Side-chain edits at the interface of a nanobody with a FabZ family protein

The surface covered by the binder was a patch of strands and adjoining loops on a 3-hydroxyacyl-ACP dehydratase FabZ family protein from Actinomycetes. It drew on segments from the beginning, middle and end of the target chain. The binder was a nanobody (VHH) of 121 residues.

Target sequence: MSELLEAPLVLREHTGDRVVASFAIGAEEPVFAGHYPDFPILPGVLLFDCVHRVVRETAPGPVELSAVDSCRFTGAVYPGDTVTVTLQWKGEQVSATVHSGQQQAAKMKLSYRGVS

Starting binder sequence: EVQLVESGGGLVQAGGSLRLSCAASGRTDSIIQMGWFRQAPGKERTFVARIGLGGGLTYYADSVKGRFTISRDNAKNTVYLQMNSLKPEDTAIYYCAAITYTLTRGKQPYWGQGTQVTVSS

Predicted structure:
Amino acid sequence: MSELLEAPLVLREHTGDRVVASFAIGAEEPVFAGHYPDFPILPGVLLFDCVHRVVRETAPGPVELSAVDSCRFTGAVYPGDTVTVTLQWKGEQVSATVHSGQQQAAKMKLSYRGVS
Amino acid sequence: EVQLVESGGGLVQAGGSLRLSCAASGRTDSIIQMGWFRQAPGKERTFVARIGLGGGLTYYADSVKGRFTISRDNAKNTVYLQMNSLKPEDTAIYYCAAITYTLTRGKQPYWGQGTQVTVSS
């Protein structure tokens, strides 16, 4: 259970090897209140956590992250933004993008393995 | 609505191999995972293997790990169970299962009619 981001996950698409989900980022998230009063942005670790959460909630069973194959943070996310995570699977690797509106905020490739 | 048809069952000697197939038809674009269960005589249906069609992630019961492999066709409407090093205790009716997802109905399970696998010593 992550205490850094409590936004509800809204599943937009889950067909074949593609998943699209969104999160509304509230202005009241604790990460904004204490450390970035004049210039609040969402830390990159939370964008990774959004991707990982979508993976865990849409996989056919428990998963383990086996590698961060690549991860690049390319834009800012602000309080009140809606963040959209798009996953595209190939085998055990997911290619993920994170957008705020039309702006890409992150791009990553993660490898997973199923666990019992 | 999804229909599942298993094939590939039969009689095989211990140590042998069989490959089961499950072909899905109907509204297959909503399938998010497929898998195999089995029911031995006088026993309850138990999990064997599962594959997520979106991600290719696989899961196995402990009793079949290392011997069975679940996989899918490139067309994504057919899944397979490759069963190697078969033992008499693998004897069962093998059922294909699928889970679909839609925004309005959520997850829904579907089952095939089963295919018999008999492993003789």

All structures and binding effects described here were computed, not observed experimentally. Residues were numbered sequentially along each chain, without an antibody numbering scheme. Each mutant was built on and compared with the parent, meaning the best design up to that point.

In the starting model, the binder's CDR1 lay against target His14 and Pro60, and its CDR3 against Leu11 and His14. CDR2 reached target Gly16, the Pro60–Pro62 loop, Glu92 and the C-terminal stretch, while framework Lys65 hydrogen-bonded to target Ser116.

Mutant 1. Under Leu53→Tyr in CDR2 and Tyr101→Leu in CDR3, the predicted affinity moved downward. In the parent, Leu53 only grazed target Gly16, whereas Tyr101 rested against target Leu11 and His14. The mutant could not be placed reliably, so its contacts were unknown. Losing an aromatic ring beside the histidine may have been costly, as may adding one at position 53, but the effects could not be separated. The starting design remained the parent.

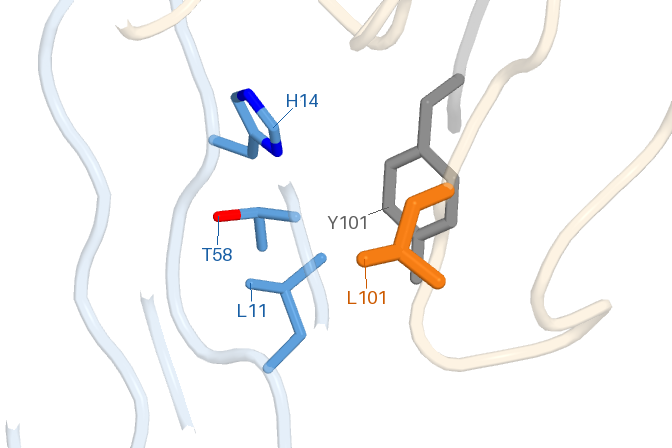
Tyr101→Leu near target Leu11, His14 and Thr58, with the old side chain in gray, the new one in orange and target residues in blue. The close-ups each come from a single predicted structure, whose polar contacts are dashed; a bond that most other predictions lack is treated as absent in the text.

Mutant 2. Carrying Gly56→Phe and Leu57→Ile, both in CDR2, the binder was predicted to attach less firmly. Gly56 had made only marginal contact with target Gly91, and Leu57 had packed against target Pro60, Glu92 and Tyr112. No dependable binding geometry emerged. A phenyl ring might have crowded this glycine-rich loop, or isoleucine, which branches closer to the backbone, might have fitted less well than leucine. Neither edit was kept.

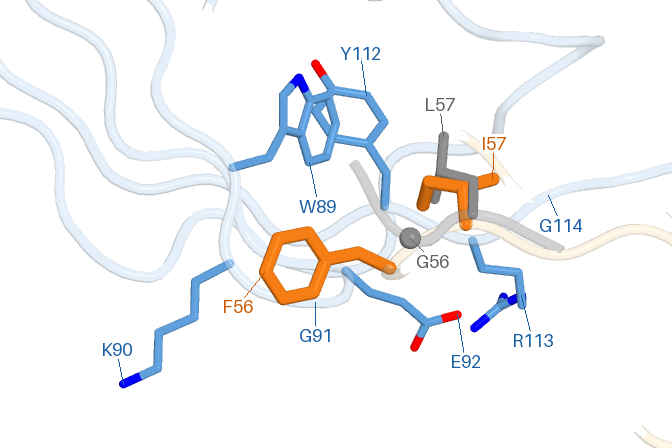
Leu57→Ile and Gly56→Phe, laid onto the parent's pose, near target Trp89, Gly91, Glu92 and Tyr112.

Mutant 3. After Gln33→Gly in CDR1 and Leu57→Phe in CDR2, modelled binding was reduced. Both original side chains had touched target Pro60, with Leu57 also reaching Glu92 and Tyr112. Glycine removed one of them, and phenylalanine made the other larger and more rigid. Either could have disturbed the fit around the proline, although the mutant's placement was too uncertain to show this. The parent was retained.

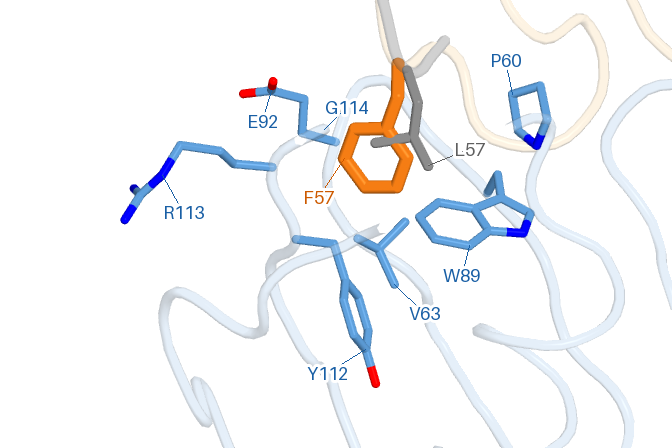
Leu57→Phe, laid onto the parent's pose, near target Pro60, Trp89, Glu92 and Tyr112.

Mutant 4. A single change, Tyr59→Leu, was made in CDR2, and the predicted outcome for binding was a decline. Tyr59 had lain across target Pro60, Gly61, Pro62, Gly114 and Val115, hydrogen-bonding to the backbone of Gly61 and Pro62. The mutant gave no trustworthy model of the complex. Leucine has neither a flat ring nor a polar group, which suggested that hydrophobicity alone was insufficient on this stretch of exposed backbone. Tyr59 was kept.

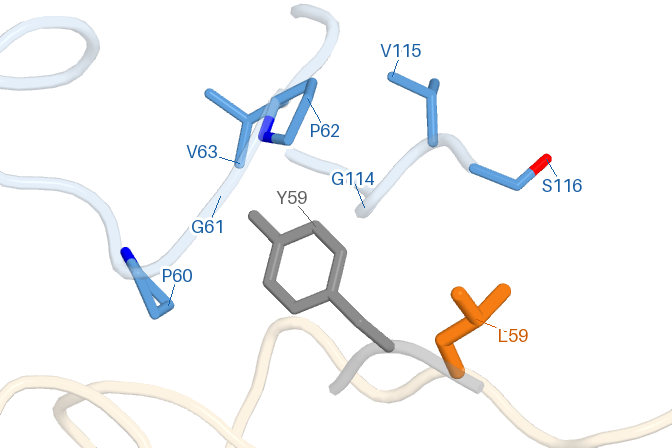
Tyr59→Leu beside target Pro60, Gly61, Pro62, Gly114 and Val115.

Mutant 5. With Ile32→Asn in CDR1, the binder was expected to be looser than the parent. Ile32 had packed against target His14, and the position of the asparagine could not be established. A small polar amide probably covered the histidine less well than a branched hydrocarbon, and would have been harder to strip of water. The edit was discarded.

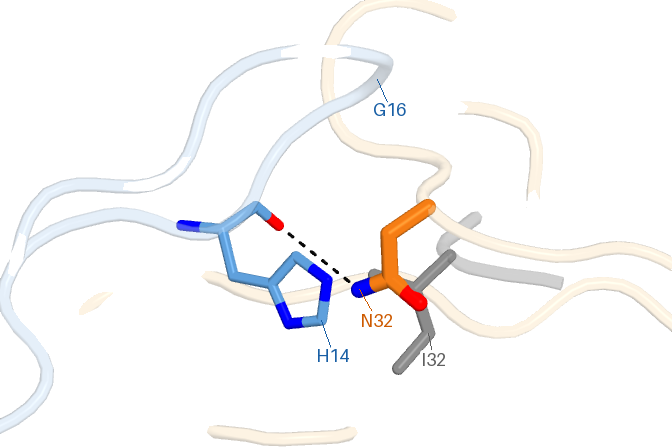
Ile32→Asn near target His14 and Gly16.

Mutant 6. For Arg50→Lys in CDR2, the computed affinity was an improvement over the parent. Arg50 had hydrogen-bonded to the backbone of target Pro60. Lysine preserved that bond and the positive charge, and also packed against the proline. Its slimmer, flexible end may have allowed a closer fit than the broad guanidinium group. This mutant became the parent.

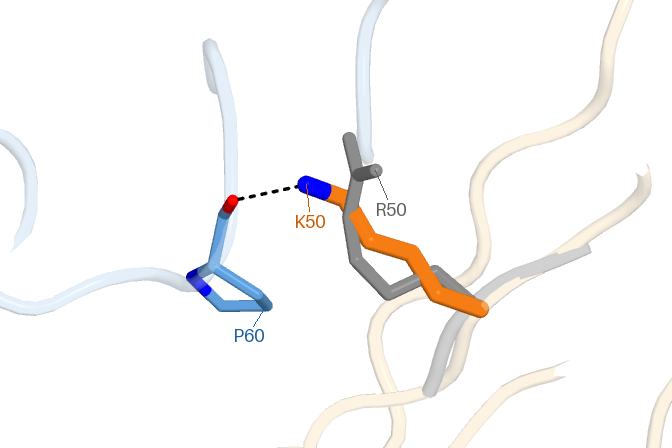
Arg50→Lys beside target Pro60.

Mutant 7. Under Ile32→Gln in CDR1, the predicted affinity fell. Glutamine still packed against target His14, as isoleucine had, and added a hydrogen bond to it. Elsewhere, binder Leu103 gained contact with target Arg12. These contacts did not explain the decline. Together with the asparagine result, it suggested that a polar amide at this position cost more in lost hydration than it recovered. Ile32 stayed.

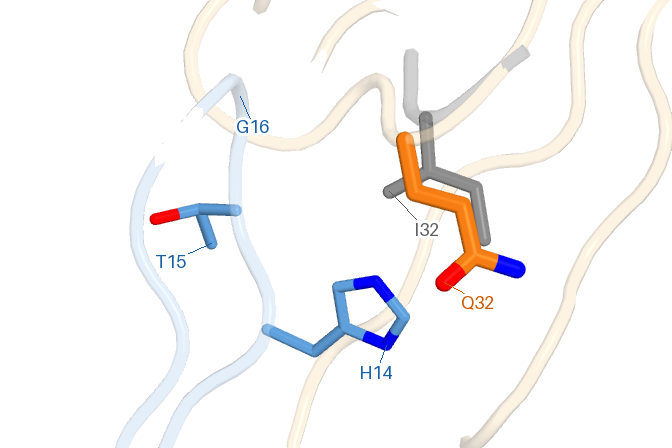
Ile32→Gln near target His14, Thr15 and Gly16.

Mutant 8. Carrying Gly54→Lys in CDR2, the binder was predicted to attach far less firmly. Gly54 had formed a backbone-to-backbone hydrogen bond with target Gly16, and the mutant had no well-defined docking position. So close an approach between main chains may have left little room for a side chain, or required a conformation most accessible to glycine. The parent was unchanged.

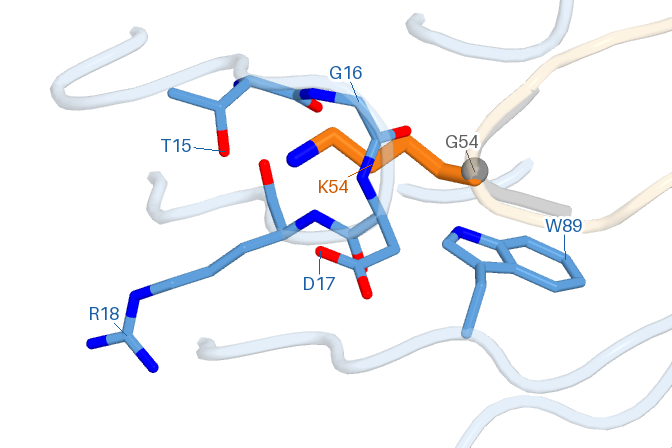
Gly54→Lys, laid onto the parent's pose, near target Gly16, Asp17, Arg18 and Trp89.

Mutant 9. After Gly54→Trp and Tyr59→Phe, both in CDR2, modelled binding was greatly reduced. Tryptophan put a bulky ring where the binder's backbone had met target Gly16. Phenylalanine lacked the hydroxyl with which tyrosine had bonded to the backbone of target Gly61 and Pro62. No reliable complex was obtained. The lysine result made position 54 a plausible cause, but the cost of losing the hydroxyl remained unknown. Both edits were dropped.

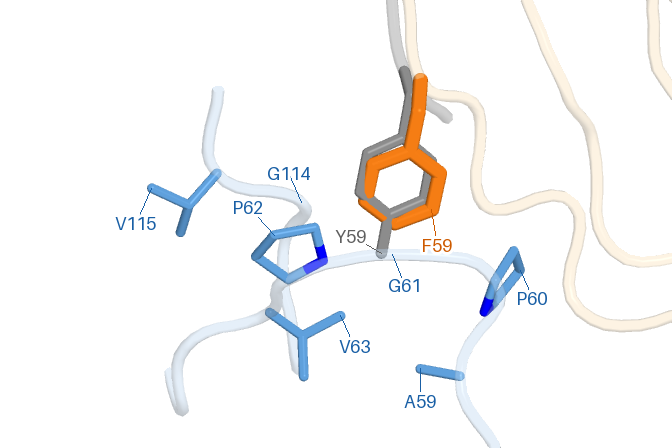
Tyr59→Phe beside target Pro60, Gly61, Pro62 and Gly114.

Mutant 10. The change Gly55→Asp was made in CDR2, and the predicted outcome for binding was a steep decline. The backbone of Gly55 had hydrogen-bonded to that of target Glu92. The mutant could not be positioned with confidence. Aspartate may have restricted the loop's conformation, or brought a negative charge too near the glutamate. Gly55 was retained.

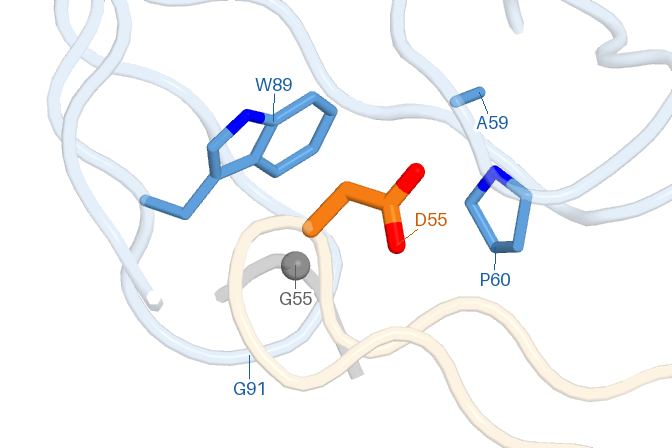
Gly55→Asp, laid onto the parent's pose, near target Ala59, Pro60, Trp89 and Gly91.

Mutant 11. With Gln33→Glu in CDR1 and Gly54→Ala in CDR2, the binder was expected to be looser than the parent. Glutamate kept the contact that glutamine had made with target Pro60. Alanine packed against target Asp17 and Trp89, but the backbone bond from position 54 to Gly16 disappeared. Binder Gly55 also lost its bond to target Glu92, while Leu103 gained contact with target Arg12. Even a methyl group thus appeared able to shift the loop, although the new charge at position 33 could also have contributed. Neither edit was carried forward.

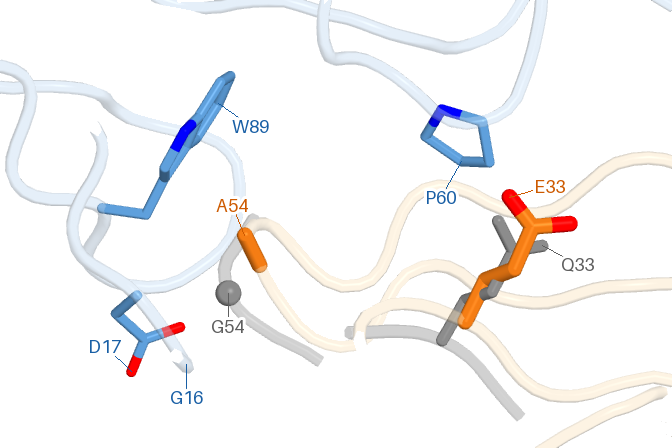
Gly54→Ala and Gln33→Glu near target Gly16, Asp17, Pro60 and Trp89.

Mutant 12. For Leu53→Gly and Tyr59→Trp, both in CDR2, the computed affinity was an improvement over the parent. Position 53 only brushed target Gly16, before and after. Tryptophan lay on target Pro60, Gly61 and Gly114 and hydrogen-bonded to the backbone of Pro62, but lacked tyrosine's bond to Gly61 and its packing against Pro62 and Val115. Binder Ile32 gained contact with target Thr15, and Leu103 with target Arg12, while the bond between binder Gly55 and target Glu92 was lost. A broader ring or a more flexible loop might have seated the binder better, but neither edit could be credited alone. This mutant became the parent.

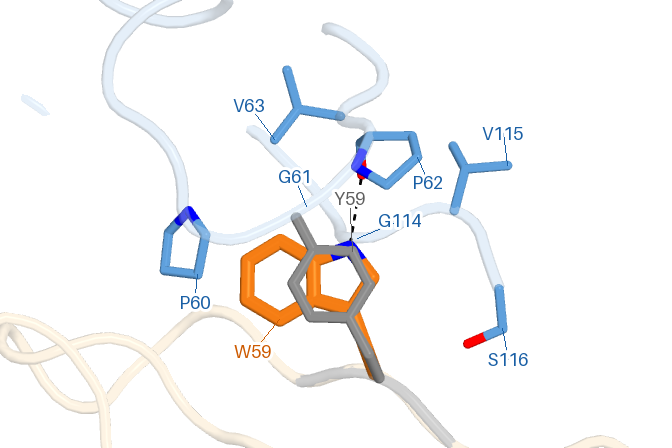
Tyr59→Trp beside target Pro60, Gly61, Pro62 and Gly114.

Mutant 13. Under Gly52→Arg in CDR2, the predicted affinity moved upward. Glycine had scarcely reached target Pro60. Arginine packed against target Pro60 and Trp89, formed a salt bridge with Asp17, and hydrogen-bonded to the backbone of Gly16 and Gly91. It appeared to fill a vacant space that suited both its long aliphatic stem and its charged, hydrogen-donating tip. The edit was carried forward into a new parent.

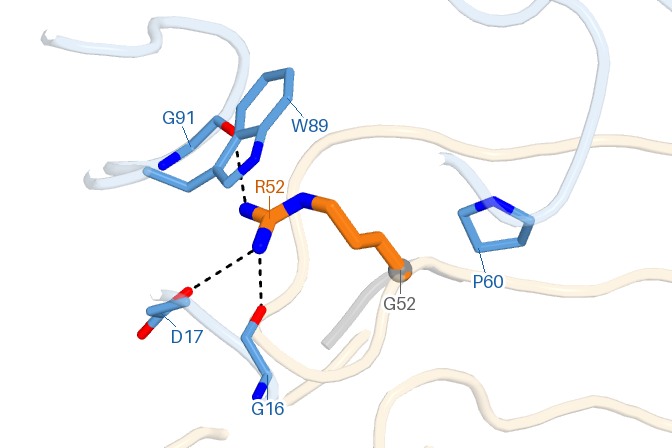
Gly52→Arg among target Gly16, Asp17, Pro60, Trp89 and Gly91.

Mutant 14. Carrying Asp29→Tyr in CDR1 and Gly53→Ile in CDR2, the binder was predicted to attach less firmly. Asp29 had lightly touched target Thr15 and Gly16, whereas tyrosine made no consistent contact. Isoleucine packed against Gly16, which glycine had only grazed, but binder Ile31 and Gly54 both lost their backbone bonds to that residue. The branched side chain may have held the main chains apart, though it was not tested alone. The parent was retained.

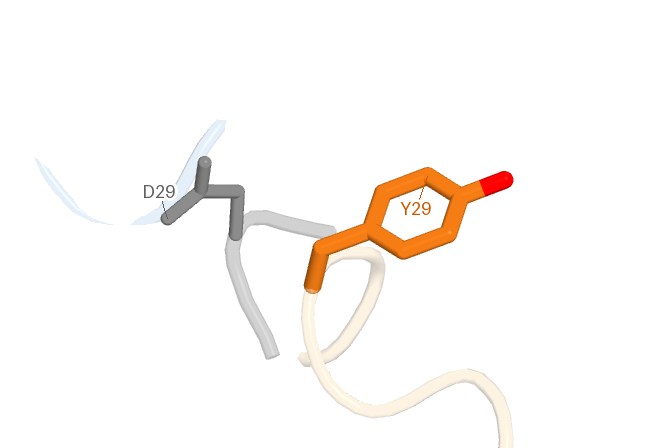
Asp29→Tyr, with no target residue close enough to be drawn.

Mutant 15. After Leu103→Arg in CDR3, modelled binding was essentially unchanged. Leucine had packed against target Arg12, whereas arginine only skimmed Leu11 and Arg12. That the packing could be lost, and a like charge introduced, with so little effect suggested a peripheral contact. Leu103 was kept.

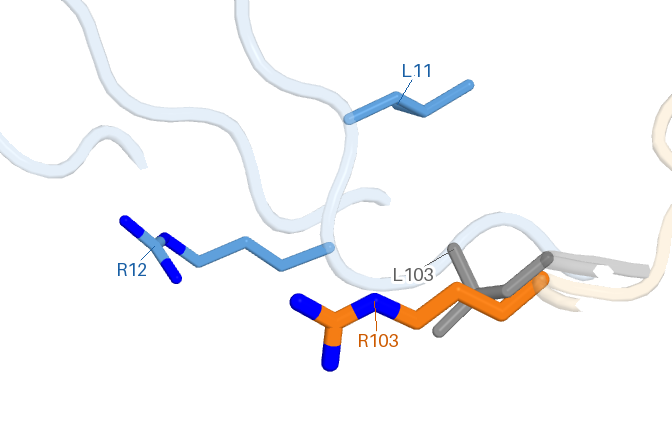
Leu103→Arg near target Leu11 and Arg12.

Mutant 16. The changes Arg52→Gly and Trp59→Tyr were made in CDR2, and the predicted outcome for binding was a large decline. Glycine gave up arginine's salt bridge to target Asp17, its backbone bonds to Gly16 and Gly91, and nearly all its packing. Tyrosine covered the same target residues as tryptophan and regained contact with Val115 and the bond to Gly61. Elsewhere, binder Ile31 lost its bond to target Gly16, and Ile32 its contact with target Thr15. Given mutant 13, removing the arginine probably accounted for much of the decline, but the share due to position 59 was unresolved. Neither reversion was adopted.

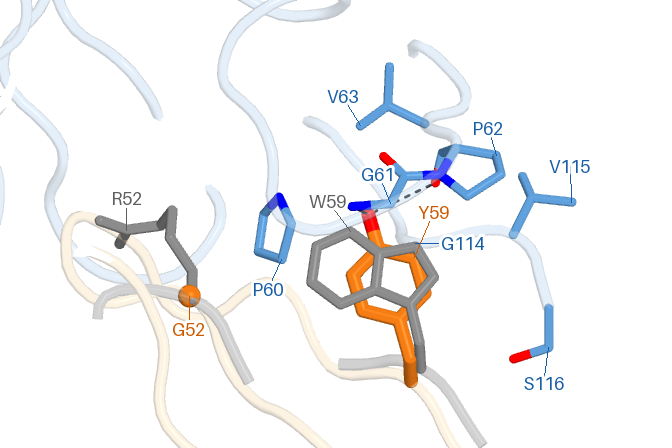
Trp59→Tyr and Arg52→Gly, with target Pro60, Gly61, Pro62, Gly114 and Val115 drawn.

The best design overall was mutant 13, which carried Arg50→Lys, Gly52→Arg, Leu53→Gly and Tyr59→Trp, all in CDR2. It was predicted to bind far better than the starting design, and its interface was modelled with confidence.

Final binder sequence: EVQLVESGGGLVQAGGSLRLSCAASGRTDSIIQMGWFRQAPGKERTFVAKIRGGGGLTWYADSVKGRFTISRDNAKNTVYLQMNSLKPEDTAIYYCAAITYTLTRGKQPYWGQGTQVTVSS

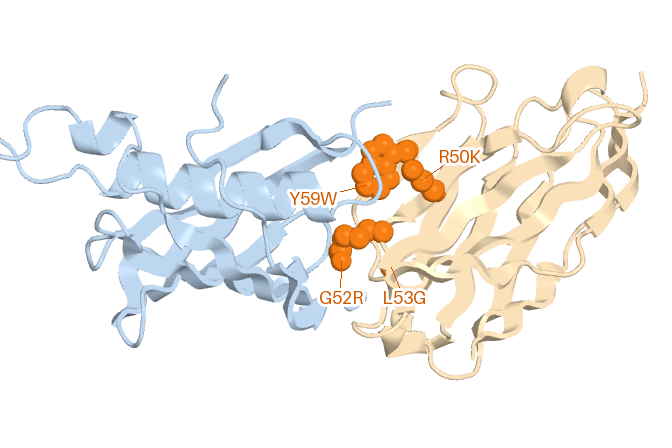
The whole final complex, with the target in pale blue, the binder in pale orange and the side chains that differ from the start as orange spheres.

Against this target, the predictions favored an interface carried mainly by CDR2 and centered on target Pro60 and the Gly16–Asp17 loop. They favored arginine at binder position 52, spanning target Asp17, Trp89 and nearby backbone, and lysine over arginine at position 50. Position 59 suited an aromatic ring able to hydrogen-bond to the backbone of the target's Pro60–Pro62 loop, with tryptophan adopted only alongside Gly53. Binder Ile32 was preferred to polar amides against target His14. Binder Gln33, Leu57 and Tyr101 supplied further packing, although they were changed only in pairs of edits, and position 103 tolerated either leucine or arginine.

The predictions disfavored side chains at binder position 54, aspartate at 55 and leucine at 59, and, less certainly, bulky replacements at 53 and 56. Added packing did not appear to compensate where the backbone hydrogen bonds to target Gly16 were lost.